The target is a carrier domain-containing protein from Marinobacterium.

Target sequence: MNETAKNSEQILAILKRELGNIAPEADLDALEPSLDVREELDIDSFDFVRYIAAVCETLETDVPEQDYIEFSTLERAQRYLLR

Starting nanobody, numbered sequentially along the chain: QVQLQESGGGLVQAGGSLRLSCAASGSIASIDPMGWYRQAPGKEREFVAAIIGDRYTKYADSVKGRFTISRDNAKNTVYLQMNSLKPEDTAVYYCAVTGLFGDEPKYWGQGTQVTVSS

Modelled complex:
Amino acid sequence: MNETAKNSEQILAILKRELGNIAPEADLDALEPSLDVREELDIDSFDFVRYIAAVCETLETDVPEQDYIEFSTLERAQRYLLR
Amino acid sequence: QVQLQESGGGLVQAGGSLRLSCAASGSIASIDPMGWYRQAPGKEREFVAAIIGDRYTKYADSVKGRFTISRDNAKNTVYLQMNSLKPEDTAVYYCAVTGLFGDEPKYWGQGTQVTVSS
């Protein structure tokens, strides 16, 4: 693999890892991928943006602010990053 | 490789206002949080306010409604507007750049003294 972690499993693992840094008490393996992470984990907008920034740094990609909503659930974020 | 320089501290009477500035030199990504911490004599350094980009902000409860953090669109300068100052706000104020995770900022300024007299 010559690219940053772009397959579905690697992307989900990175999303969960970075989200765990924002919500260290959460059981992320129990989090349903279709549920809003902000509501389920009580994440404010500042920390939500920190989460997205960390994912972007790890994947060496850029996400415009208009697309931050795609990170509202794990499954949307995963699909967005695979495109 | 980032240097932070604070300015705007001083002596002010209770109820007054001050505006702190922090000029950054070196490379800081706009997504990296920047903010302010303070340390009063005999106390631990505490969080005051932080900003990501130019609009995602967070405040300590003790300053909400009185202090406003802002950041220049060029991303090299952060400000702290402090209104309705109280003697309890007396401290050395430090500008900082935090990494995306961890409790300790990556870079600190040298601090600027704010003294609020009654």

All structures and binding effects described here are computed, and only experiment could confirm them.

The first mutant carries I52F and Y56H in CDR2. Binder I52 rests against target F46, V49 and R50, while binder Y56 contacts target V49, E65 and Y68 and hydrogen-bonds to E65. The pair is predicted to be strongly deleterious, so the starting design remains the running best. No reliable binding mode emerges, and either substitution could be responsible.

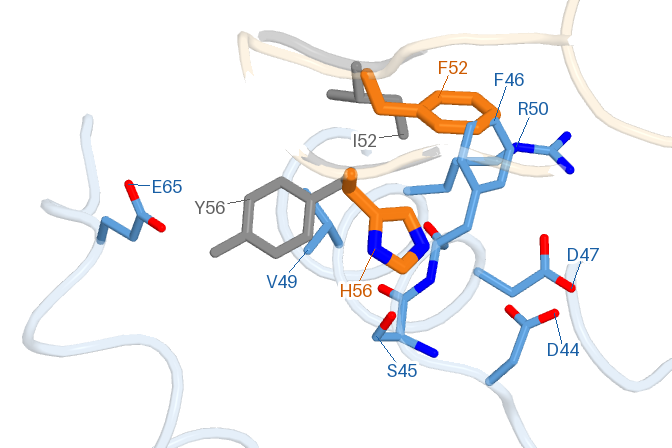
I52F and Y56H overlaid on the earlier pose near target F46, V49, R50 and E65, with old side chains gray, new ones orange and target residues blue. The close-ups each come from a single predicted structure, whose polar contacts are dashed; the text counts only contacts that most of the models share.

Next, I52F is paired with I31E, which replaces a CDR1 isoleucine lying against target A53. The result is a large predicted loss. The complex is unresolved, but a carboxylate plausibly suits the alanine methyl poorly, and phenylalanine may crowd its site.

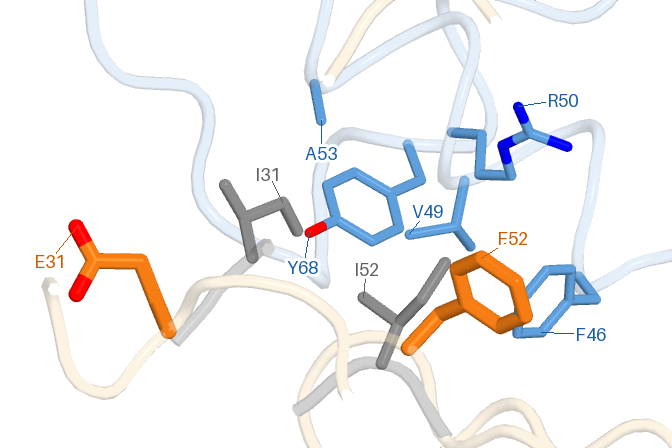
I31E and I52F on the earlier pose, beside target F46, V49 and A53.

A50I enlarges a binder residue touching target F46, and F101V removes a CDR3 ring that meets target E18, N21, I22 and A54. This mutant is far less likely to bind, by the model. Without a dependable structure, crowding at F46 and lost ring contacts are both conjecture.

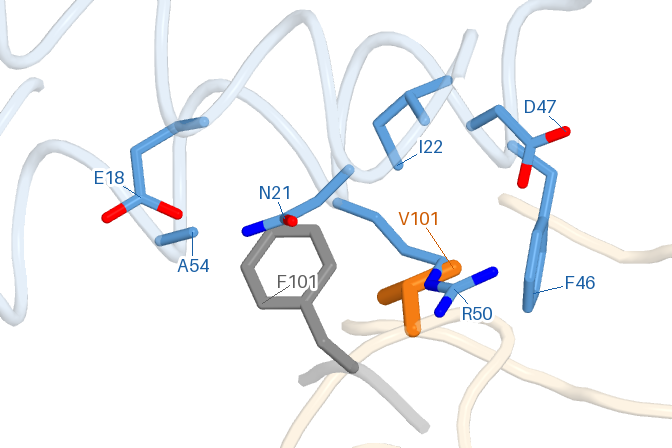
F101V on the earlier pose, facing target E18, N21, I22 and A54.

I31L reshapes the side chain on target A53, while Y56V removes the ring beside target V49, E65 and Y68. Together they are predicted to impair binding. The new arrangement is uncertain, although valine is probably too short to span the tyrosine's site.

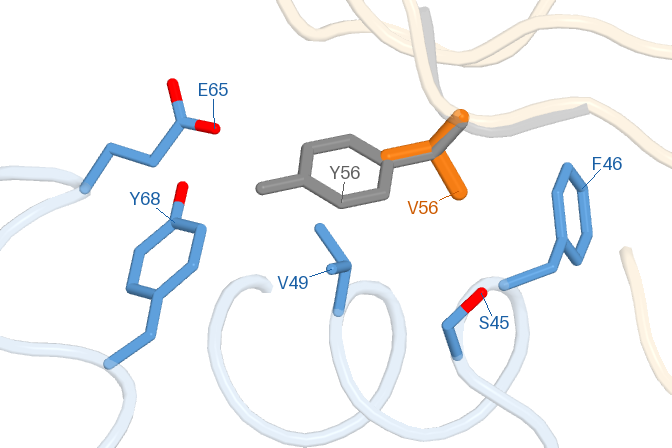
Y56V on the earlier pose, near target V49, E65 and Y68.

I31D and L100E make both binder residues on target A53 acidic; the leucine also contacts target A54 and E57 and hydrogen-bonds to R50 through its backbone. Predicted binding falls sharply. The model cannot place this binder, perhaps because the charges face a nonpolar patch bordered by acidic E57.

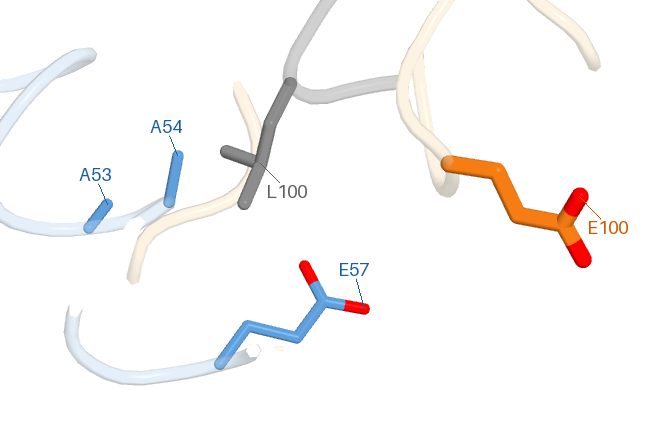
L100E on the earlier pose, beside target A53, A54 and E57.

P33W replaces a CDR1 proline that grazes target F46 and R50, and I52F again alters the isoleucine resting on them. The mutant is predicted to bind worse than the running best. Its orientation is poorly defined, and two larger rings may be difficult to accommodate here.

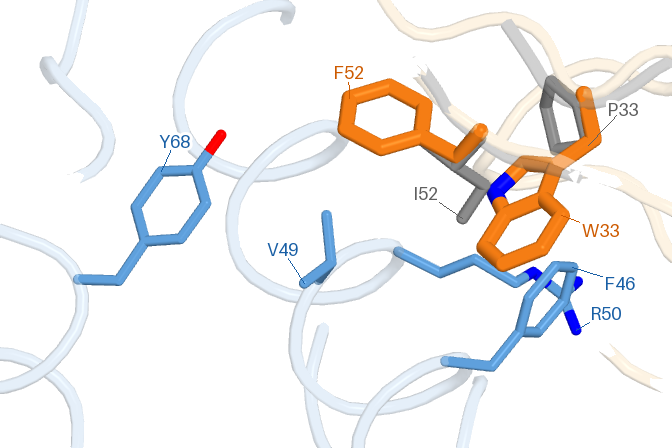
P33W and I52F on the earlier pose, around target F46, V49 and R50.

Y56F deletes the hydroxyl bonded to target E65, and T57V changes a binder residue only marginally touching target F46. The combination is predicted to be neutral and is not retained. Binder F56 still contacts target V49, E65 and Y68, suggesting that the ring matters more than the hydrogen bond.

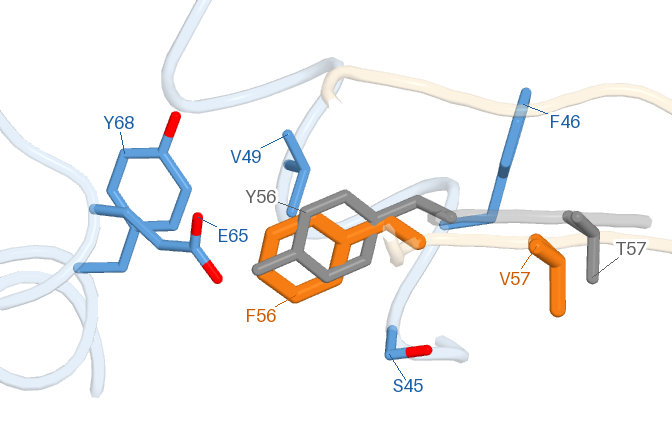
Y56F and T57V with target F46, V49, E65 and Y68.

I51F enlarges a CDR2 residue that skims target F46, and L100Y replaces the leucine over target A53, A54 and E57. A large predicted loss follows. No trustworthy contacts are available, but tyrosine may fit this helical surface less well than leucine, or phenylalanine may disturb CDR2.

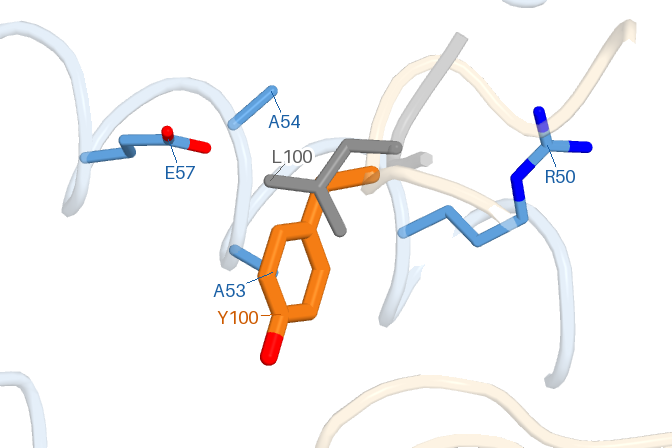
L100Y on the earlier pose, over target R50, A53, A54 and E57.

I51L and I52Y alter adjacent binder isoleucines, the first peripheral to target F46 and the second seated on F46, V49 and R50. They are predicted to impair binding severely. The model settles on no clear complex, consistent with a site too tight for a ring at binder position 52.

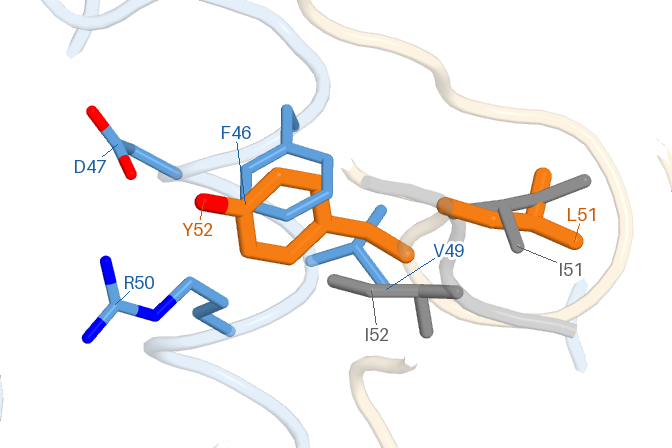
I51L and I52Y on the earlier pose, near target F46, V49 and R50.

P33A trims the proline near target F46 and R50, while L100W places an indole where leucine meets target A53, A54 and E57. The mutant is predicted to bind much worse. Its placement is unreliable; excess bulk and a loosened CDR1 are both possible causes.

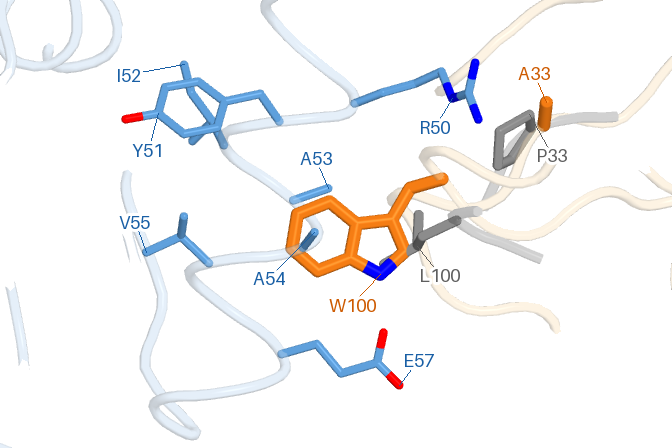
P33A and L100W on the earlier pose, beside target R50, A53, A54 and E57.

T57P changes the threonine bordering target F46, and F101Q substitutes an amide for the ring on target E18, N21, I22 and A54. The pair is predicted to be beneficial and becomes the running best. Both new residues touch the target only lightly, but binder G102 gains a backbone hydrogen bond to target R50. Proline may stiffen CDR2, or glutamine may let CDR3 settle differently.

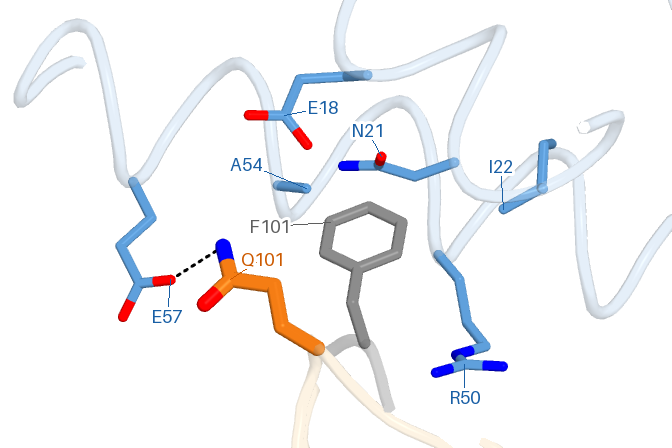
F101Q among target E18, N21, I22, R50, A54 and E57.

On this background, Y56F again removes the hydroxyl bonded to target E65, and Q101R replaces the glutamine loosely adjoining target E18, R50, A54 and E57. This gives a predicted gain, and both substitutions are carried forward. Binder R101 forms salt bridges with target E18 and E57 and hydrogen bonds with target T58 and the A54 backbone, while binder L100 gains packing against target R50 and A54. Since Y56F was part of a neutral pair earlier, the arginine's charge complementarity is the likelier cause, though it is not isolated.

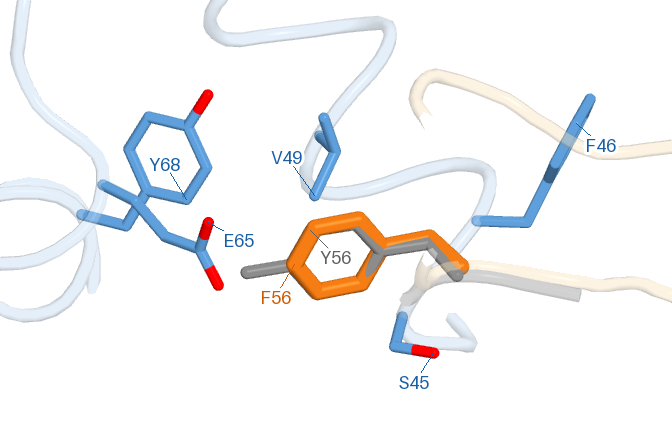
Y56F against target V49, E65 and Y68.

I31V shortens the side chain on target A53, and I52D puts an acid where isoleucine meets target F46, V49 and R50. By the model, binding becomes far less likely. No convincing complex forms, possibly because burying a carboxylate costs more than nearby R50 can repay.

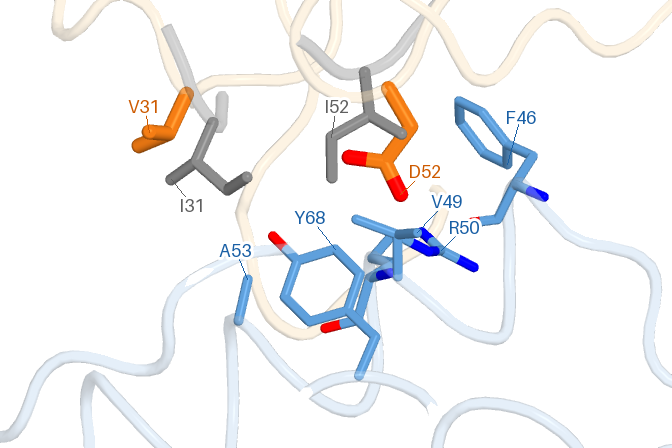
I31V and I52D on the earlier pose, near target F46, V49, R50 and A53.

In CDR3, G102S alters the glycine whose backbone bonds to target R50, and K106Q changes a residue with no persistent target contact. Predicted binding is essentially unchanged, and the running best stands. Binder S102 only brushes R50, so the contacts do not explain why losing the hydrogen bond is tolerated.

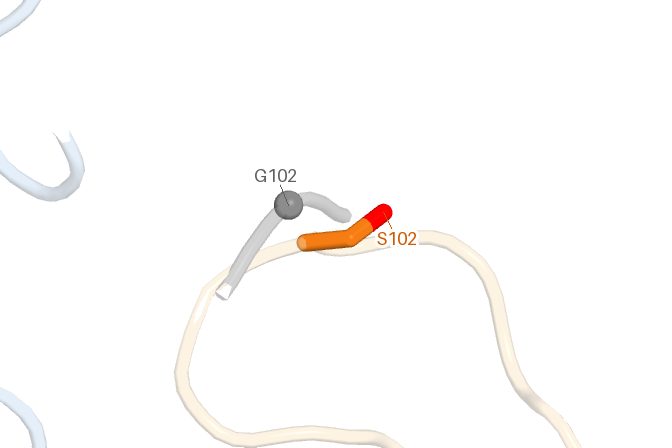
G102S, with no target residue near enough to be drawn.

I52K brings a positive charge to the site on target F46, V49 and R50, while F56Y restores the hydroxyl to the ring beside target E65. The predicted effect is strongly deleterious. The geometry is unresolved, but tyrosine was accommodated earlier, which implicates the lysine, probably through desolvation and repulsion from R50.

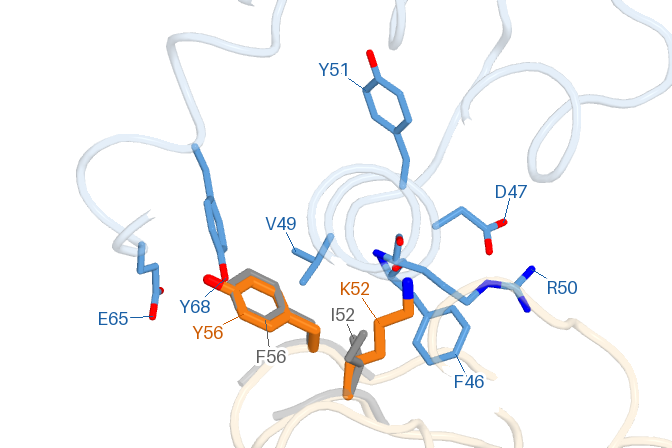
I52K and F56Y on the earlier pose, near target F46, R50, E65 and Y68.

F56D exchanges the ring on target V49, E65 and Y68 for an acid, and K58R replaces the lysine that lies along target F46 and forms salt bridges with D44 and D47. The mutant is predicted to bind far worse. It has no well-defined pose; aspartate probably sacrifices packing and repels E65, leaving the arginine's effect unknown.

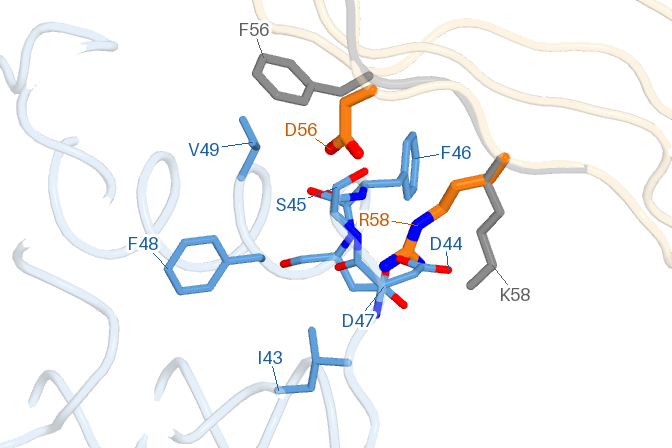
F56D and K58R on the earlier pose, beside target D44, F46, D47 and V49.

A29S changes a CDR1 residue without lasting target contact, and G102T adds a branched side chain where the binder backbone bonds to target R50. These substitutions are predicted to improve binding and join the running best. Binder T102 keeps that bond, P33 now presses on target R50, and R101 reaches target N21. Conversely, binder L100 leaves target E57, and binder D54 approaches the like-charged target E65. A small repositioning of the loops may underlie the gain, but neither substitution can be credited alone.

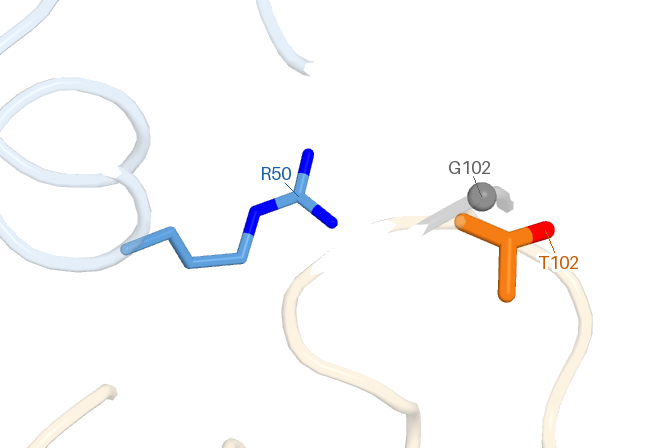
G102T beside target R50.

The best design overall carries A29S, Y56F, T57P, F101R and G102T. Its interface is confidently modelled, and it is predicted to bind far better than the starting nanobody.

Final sequence: QVQLQESGGGLVQAGGSLRLSCAASGSISSIDPMGWYRQAPGKEREFVAAIIGDRFPKYADSVKGRFTISRDNAKNTVYLQMNSLKPEDTAVYYCAVTGLRTDEPKYWGQGTQVTVSS

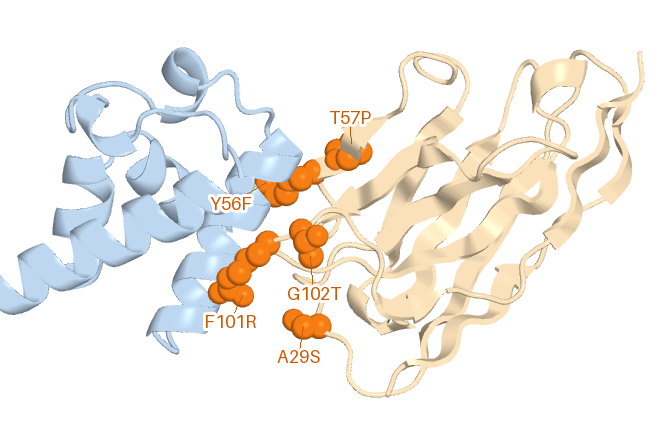
The final complex, with the target pale blue, the binder pale orange and side chains that differ from the start as orange spheres.

The predictions favor a binder that covers the target's nonpolar helical surface with closely fitting side chains: A50 and I52 around target F46, I31 and L100 at target A53, and phenylalanine or tyrosine at position 56 against target V49 and Y68. Around this core they favor complementary charges, with binder K58 facing target D44 and D47, binder R55 facing target E65, and binder R101 bridging target E18 and E57. Target R50 is held by binder D103 and the backbones of G99 and T102. The predictions disfavor aromatic or charged residues at binder position 52, aromatic or acidic ones at 100, acids at 31, and small or acidic ones at 56, although each of these preferences is inferred from paired substitutions.